# Reading a nanobody interface on a TipAS domain protein

The surface this nanobody covered was mostly helical, with aromatic and aliphatic side chains interspersed with lysines and hydrogen-bonding groups. It belonged to a TipAS antibiotic-recognition domain-containing protein from Lachnospiraceae, and all three binder loops, CDR1, CDR2 and CDR3, touched it. The structures and binding effects here were computed, not measured, and may be mistaken.

Target sequence: MKNGKKHYIKTVSSEEMQKGYAKVVEWYGGKEQFLSVANNPISKEAAESYNQQFDNLLYKLAAKKVCSPDSSEVRELVSEYGFLMKQLSQIKKEHGLMVAQAQYYRNEKIKPMIDEKYGNGTAEFFAQAFEAFYKDK

Starting nanobody: QVQLQESGGGLVQPGGSLRLSCAASGTPYSPPVMGWYRQAPGKERELVASILGDDDTVYAESVEGRFTISRDNVKNTLYLQMNSLKPEDTAMYYCRDIFFSSWGQGTQVTVSS

Predicted structure:
Amino acid sequence: MKNGKKHYIKTVSSEEMQKGYAKVVEWYGGKEQFLSVANNPISKEAAESYNQQFDNLLYKLAAKKVCSPDSSEVRELVSEYGFLMKQLSQIKKEHGLMVAQAQYYRNEKIKPMIDEKYGNGTAEFFAQAFEAFYKDK
Amino acid sequence: QVQLQESGGGLVQPGGSLRLSCAASGTPYSPPVMGWYRQAPGKERELVASILGDDDTVYAESVEGRFTISRDNVKNTLYLQMNSLKPEDTAMYYCRDIFFSSWGQGTQVTVSS
């Protein structure tokens, strides 16, 4: 390992530095862990494999949109997605990332794209499913 | 699945400014962490700036106060505003989705008299 030692320090005001590190601390536990990930990317082949697995899970989740977003079948798929995200990202907890994904699916420019790919109402269903699973975490 | 396309590089005199753009498209998820890296001839690729979400930013010491990273989630576009450019900033600049190791093709920045 040959990273994490240099030019990662923000020297702007203390308030902006604190805002700049909130997600670094929450998602990675600190600056050194973040730098380790940022400077040691996984291989292209591994990334492609993860992308296929995420896409497959989203198709499976979309197929369950007739179910409650809090049903056991849906929770299992969301849990599997979160676990893959945690493994890929090497983060301590996927909570913040998954909440951000739920908000993404509710964006008015994004919803039509998701619904075109996976069917009407799917973007909102994804958002509800991620929220239902992560609201208590 | 993220497709990344950098633009905005060019030749500029010392003290000048450039704004780099990175369009991200084709993904059913928002990349939660994006970054700009650069590689000068004969040197290792180094992290220049990163943004977590759309507001938490981190910079390399060598560019602090001169470069600003930002992101437009509606356009799925990452920006790097580079001011007070120095010859030492000459490099190929790459945007990257840090989580999925996706790289763009890069855009050349050359700072020369």

Numbering runs sequentially along each chain, not by an antibody scheme. Every substitution was in the binder.

## Step 1: D56Y+R96S+F99L

The predicted verdict on D56Y+R96S+F99L was neutral. In CDR2, Y56 traded a hydrogen bond to the target's K23 backbone for packing against G20, Y21, V24 and F34. In CDR3, S96 lost target P41, and L99 exchanged target Y28 for L88. Gains and losses may have cancelled, and the starting design stayed.

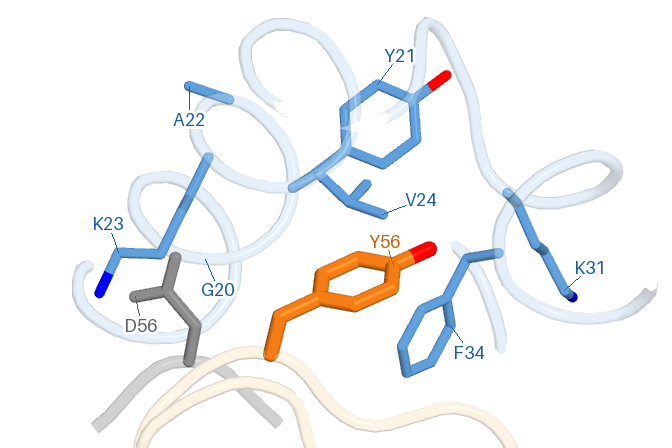
D56Y, with the old side chain gray, the new one orange, and target residues including Y21, K23 and F34 blue. Here and below, any dashes link polar atoms that lie close in one sampled model; a bond that most other predictions lack is treated as absent in the text.

## Step 2: G53K+D56K

Once G53K+D56K was made, the binder was predicted to grip more loosely than the start. K53 reached target A100 and K56 target K19, but the binder shifted, losing a hydrogen bond and a salt bridge to target K23. Added positive charge plausibly suited this lysine-bearing patch poorly.

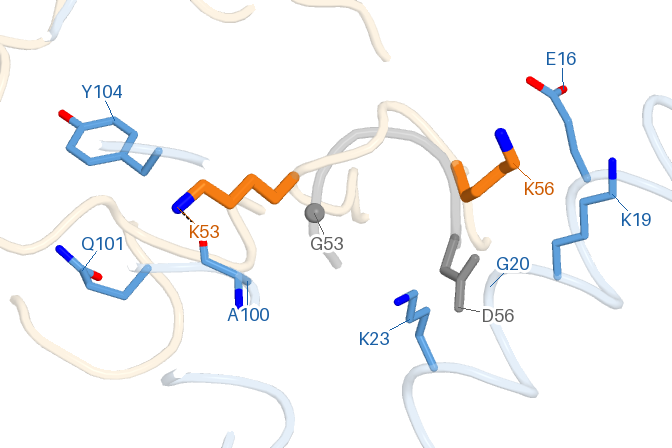
G53K+D56K with target K19, K23 and A100.

## Step 3: T27V+S50M

T27V+S50M yielded a less firm predicted grip than the start. The binder's T27 backbone had hydrogen-bonded to target Y104, and its small S50 had rested against target F34. The variant could not be placed reliably, so its contacts offered no explanation.

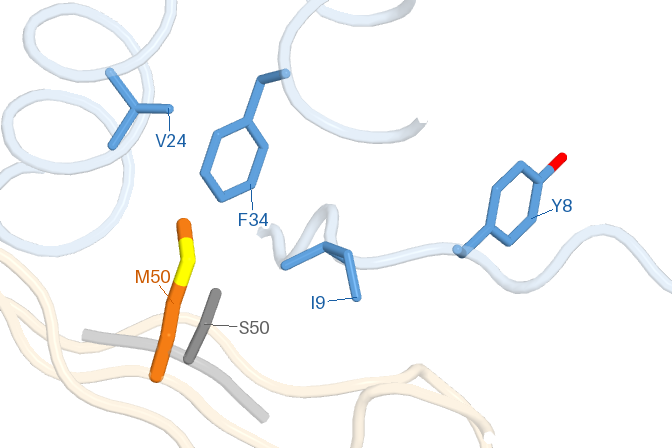
S50M with target Y8, I9, V24 and F34.

## Step 4: Y29S+D56L

Y29S+D56L came out neutral in prediction and was not kept. Binder position 29 swapped a hydrogen bond to target N51 for a backbone bond to target Y81, while L56 offered only packing around target K23. As the binder shifted, its P28 lost several contacts and T27 gained others, perhaps compensating.

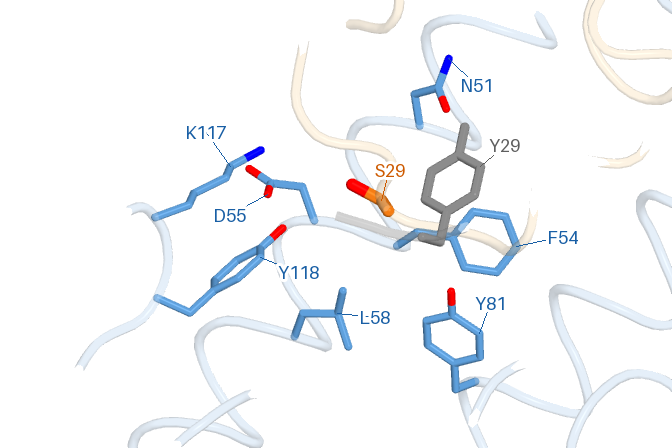
Y29S with target N51, F54 and Y81.

## Step 5: P28V+F99M

With P28V+F99M, the binder was expected to hold more tightly than the start. V28 lay against target K117 and Y118. M99 left target Y28 and settled among M85, S89, I91 and L97, suggesting that flexible methionine fitted this largely hydrophobic patch. Several polar contacts disappeared, and neither substitution was tested alone. Both were carried forward.

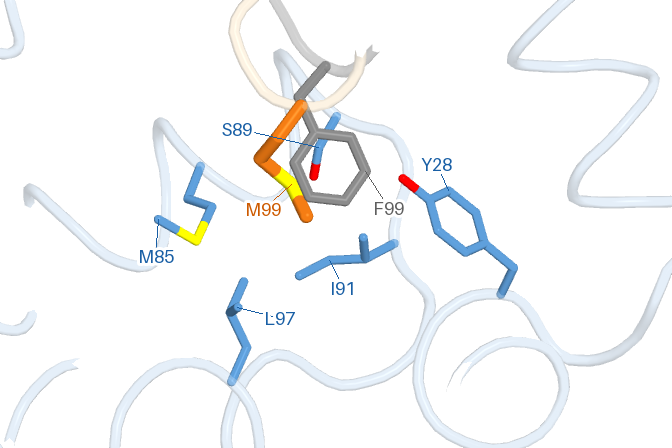
F99M with target Y28, M85, S89, I91 and L97.

## Step 6: L52A+T57V

L52A+T57V gave a firmer predicted grip than the best design so far. Alanine surrendered leucine's packing on target K23, V24, W27, Y28 and F34, and V57 only grazed target G20. The binder repositioned, its Q1 meeting target N51 and its V28 backbone bonding to target Q101. Removing bulk may have allowed better seating. Both substitutions were kept.

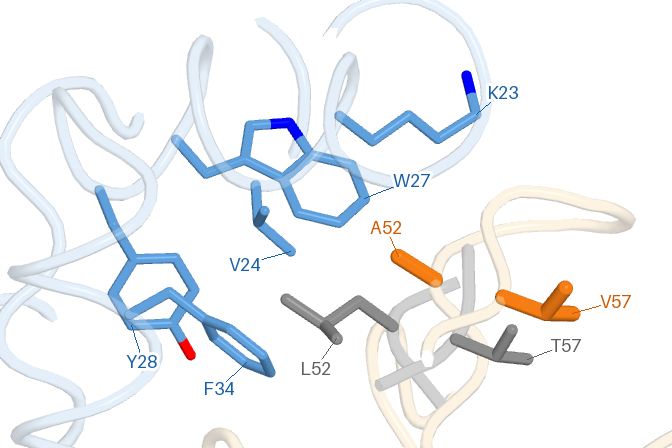
L52A+T57V with target K23, V24, W27 and F34.

## Step 7: A52I+V57T+M99F

For A52I+V57T+M99F, the computed verdict was a large loss. I52 recovered most of the earlier leucine's contacts, T57 made no lasting contact, and F99 lacked methionine's contacts with target W27 and I91. The cause was not isolated, but fuller packing at binder position 52 did not ensure a better design.

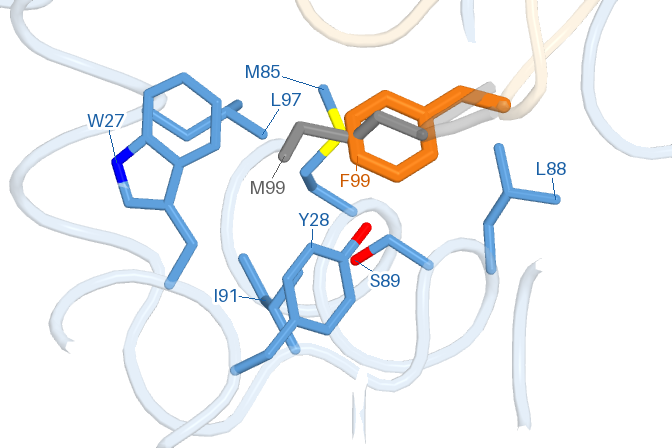
M99F with target W27, Y28, I91 and L97.

## Step 8: T27W+Y29T

After T27W+Y29T, the modelled hold was looser than that of the best design so far. The new tryptophan merely brushed the target around Y104 and M113. T29 touched target Q101 but lost the backbone hydrogen bond to target Y104, so CDR1 apparently gave up an anchor for little return.

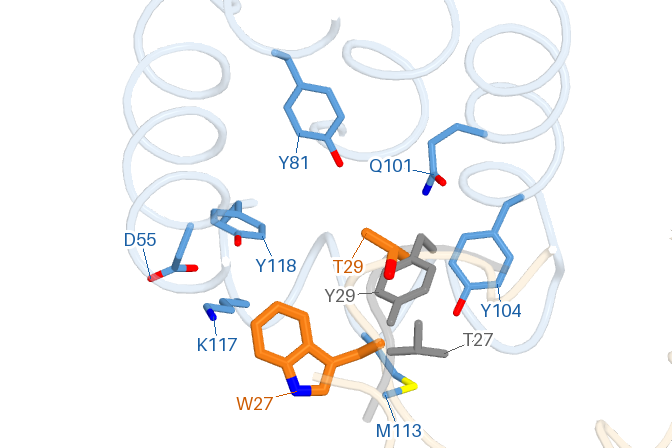
T27W+Y29T with target Q101, Y104 and M113.

## Step 9: G26F+D56L

G26F+D56L produced a far weaker predicted grip. F26 found target I110 and M113, but leucine could not reproduce D56's hydrogen bonds to the target backbone at A22 and K23, and CDR1's contacts rearranged. Since D56L was tolerated in step 4, losing the flexible glycine or the different background may have mattered.

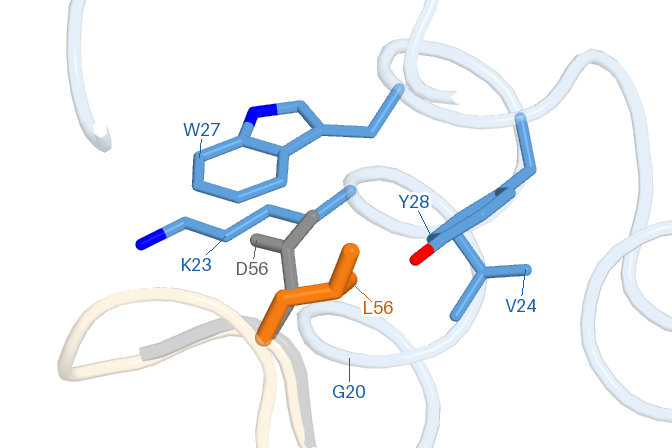
D56L with target K23, V24 and W27, the old binder overlaid on the new pose.

## Step 10: V28S+G53Y

The prediction for V28S+G53Y was a large loss. S28 exchanged packing on target I114 for hydrogen bonds to K117 and Y118, while Y53 pressed against target W27 and A100. The binder moved and its P32 lost target W27, possibly displaced by the added ring.

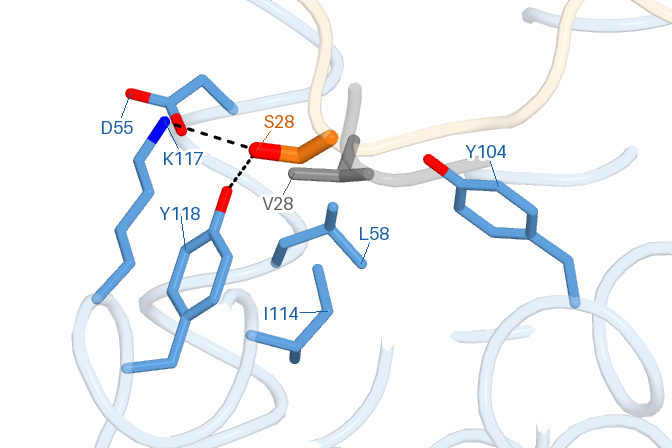
V28S with target I114, K117 and Y118.

## Step 11: V33Y+G53R+D56M

Once V33Y+G53R+D56M was made, the binder was expected to grip far more loosely. V33 had packed against target W27 and F34, with binder G53 and D56 near target K23. Three larger side chains might have crowded this region, but no dependable structure emerged to show it.

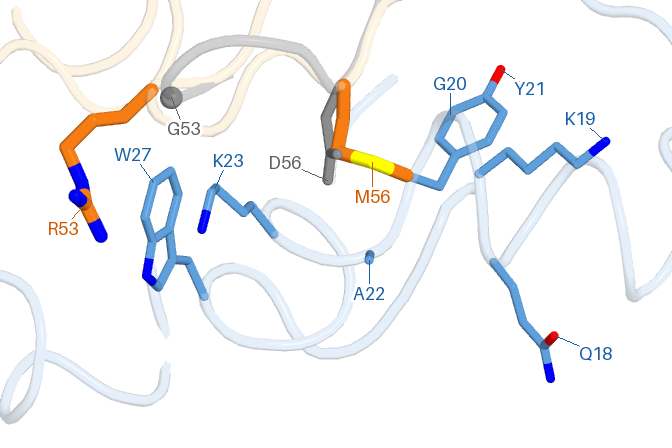
G53R+D56M with target K23 and W27, the variant overlaid on the earlier design's pose.

## Step 12: G53S+D56E

G53S+D56E yielded a much less firm computed hold. S53 only skimmed the target, and the longer E56 bonded to the target backbone at K23 and V24 instead of A22 and K23. The binder shifted, losing CDR1 bonds to target Q101 and Y104. Even conservative changes apparently could disturb a neighbouring loop.

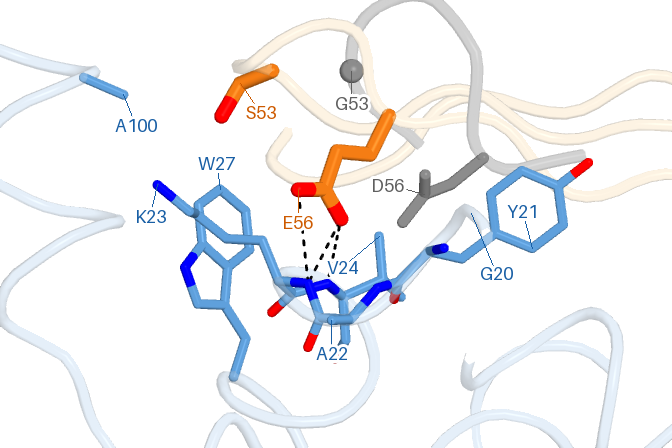
G53S+D56E with target A22, K23, V24 and W27.

## Step 13: V28I+I98M

V28I+I98M registered as a predicted loss. I28 reached a broader target patch, including F54, L58 and Y118, while M98 kept target A38 but lost F34. Binder V33 also left that phenylalanine, and Y29 lost its bond to target Y104. The repositioning may have cost more than the new packing repaid.

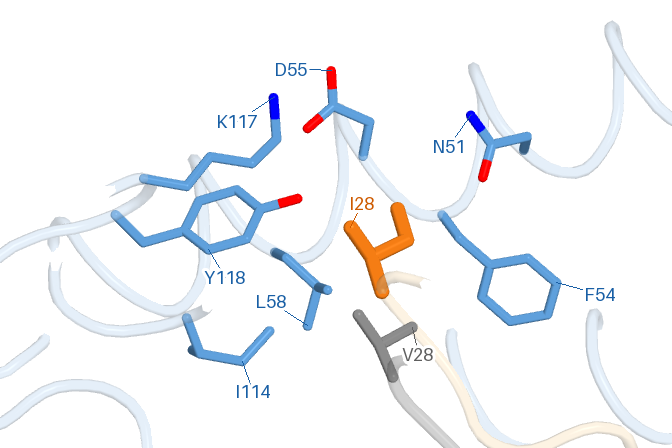
V28I with target F54, L58, K117 and Y118.

## Step 14: T27Y+P32W

With T27Y+P32W, the binder was predicted to hold about as tightly as the best design so far. Y27 remained peripheral. W32 kept proline's contacts with target W27 and L97 and added A100 and Q101, perhaps offset by lost contacts with target N51 and A38. The pair was not kept.

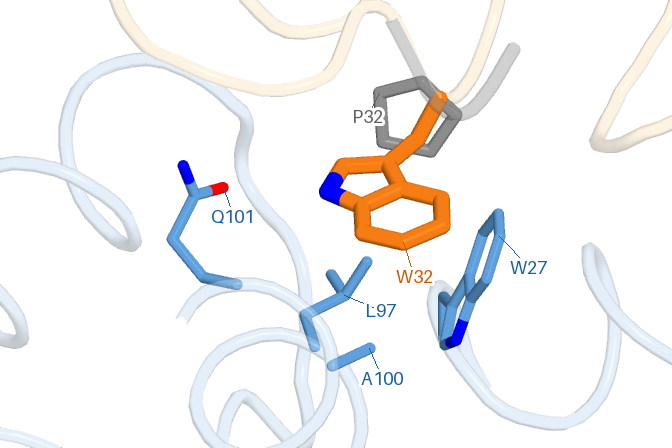
P32W with target W27, L97, A100 and Q101.

## Step 15: D56N+R96Y

D56N+R96Y gave a far weaker modelled grip. N56 retained aspartate's contacts without its charge. Y96 still touched target P41 but lost arginine's hydrogen bond to the target's A38 backbone, and binder W103 left P41 as the pose changed. These contacts did not clearly explain so large a drop.

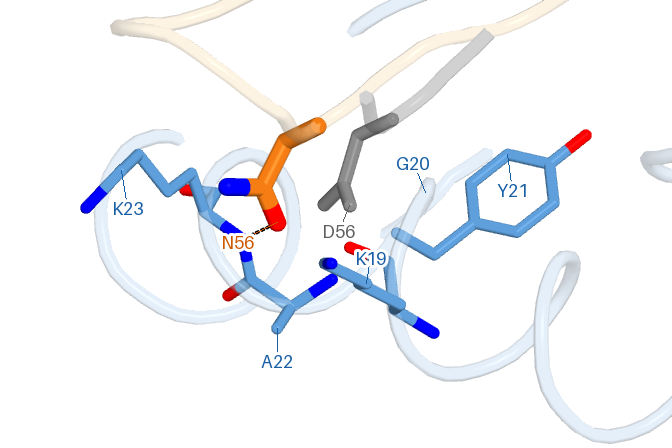
D56N with target G20, A22 and K23.

## Step 16: T27F+S101W

The computed verdict on T27F+S101W was a large loss. F27 scarcely met the target, whereas W101 extended from target I42 to P41, K44 and A47. CDR1 lost backbone bonds to target Q101 and Y104, suggesting that the extra bulk disturbed the overall fit.

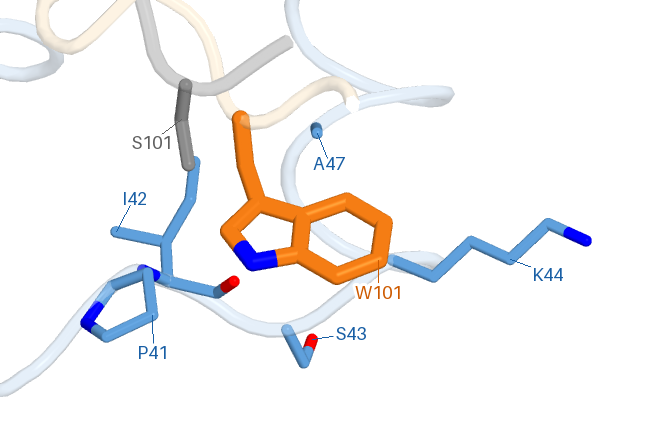
S101W with target P41, I42, K44 and A47.

## Step 17: V28A+D56P

After V28A+D56P, the expected grip was about unchanged. A28 lost packing on target I114, but its backbone bonded to both Q101 and Y105. P56 gave up aspartate's hydrogen bonds and touched target E16, while a restored salt bridge between binder D55 and target K23 possibly compensated. Neither substitution was kept.

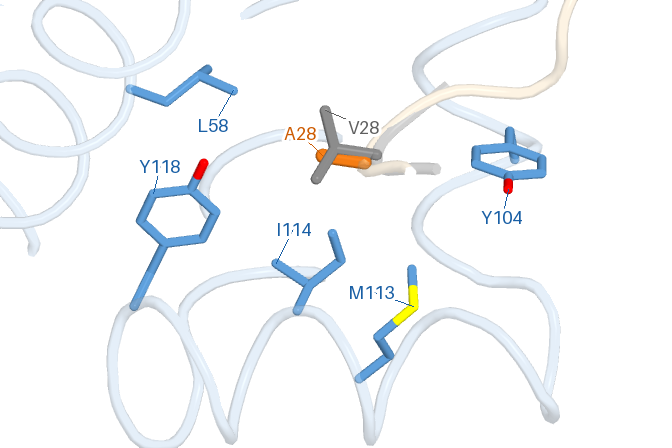
V28A with target Y104, I114 and Y118.

## Step 18: V28Y+P31I+R96H

V28Y+P31I+R96H yielded a firmer predicted grip than the best design so far. The new tyrosine spread across target M113, I114, K117 and Y118, and its backbone bonded to target Y105. Binder T27 and Y29 gained hydrogen bonds to target Y104 and N51, respectively. I31 made no lasting contact and H96 only grazed target P41, so the ring was a plausible contributor, although indirect effects of the other two remained possible. All three were kept.

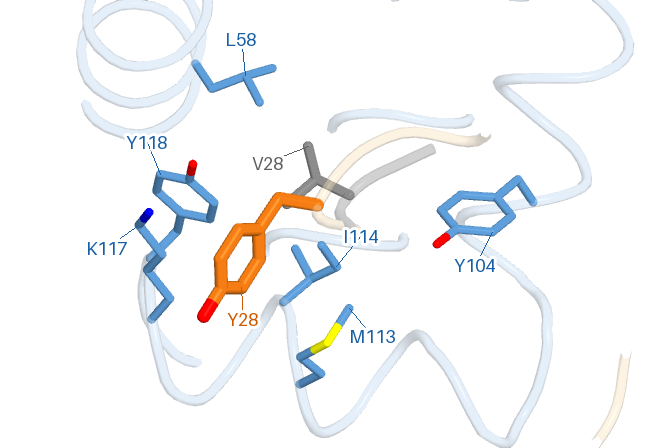
V28Y with target M113, I114, K117 and Y118.

## The resulting design

The best design overall carried P28Y+P31I+L52A+T57V+R96H+F99M. It was predicted to bind far better than the start, with a confidently modelled interface.

Final nanobody: QVQLQESGGGLVQPGGSLRLSCAASGTYYSIPVMGWYRQAPGKERELVASIAGDDDVVYAESVEGRFTISRDNVKNTLYLQMNSLKPEDTAMYYCHDIMFSSWGQGTQVTVSS

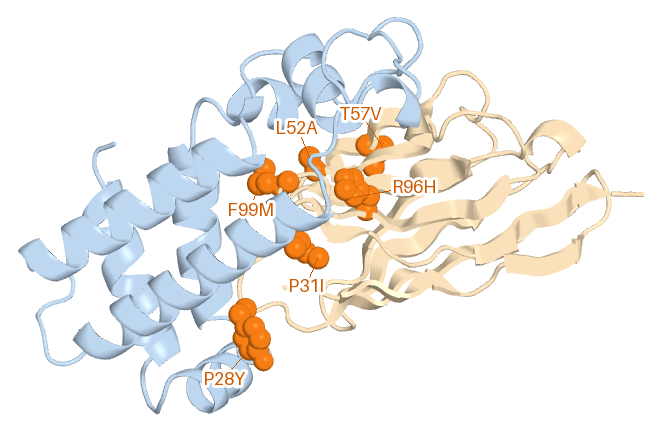
The final complex, target pale blue and binder pale orange, with side chains that differ from the start as orange spheres.

## What this target wants from a binder

The predictions favored a CDR1 that combined packing with hydrogen bonds: tyrosine at binder position 28 against the target's M113 to Y118 stretch, and polar T27, Y29 and S30 bonding to target Y104, N51 and Q101. Nonpolar binder P32 and V33 covered target W27. In CDR3, they favored flexible, hydrophobic M99, flanked by I98 on target F34 and A38 and by F100 on target F54, M85 and L88.

In CDR2, they favored small residues, alanine at 52 and glycine at 53. Every design replacing G53 fared worse, though always alongside other substitutions. Binder D56 bonded to the target backbone but was sometimes replaceable.

The predictions argued against positive charge near target K23 and offered no support for aromatic bulk at binder positions 26, 27 or 101. Because substitutions came in groups, these preferences remained inferences. Extra local packing often accompanied a worse design when the binder shifted and lost contacts elsewhere, so the predictions favored side chains that let all three loops fit together.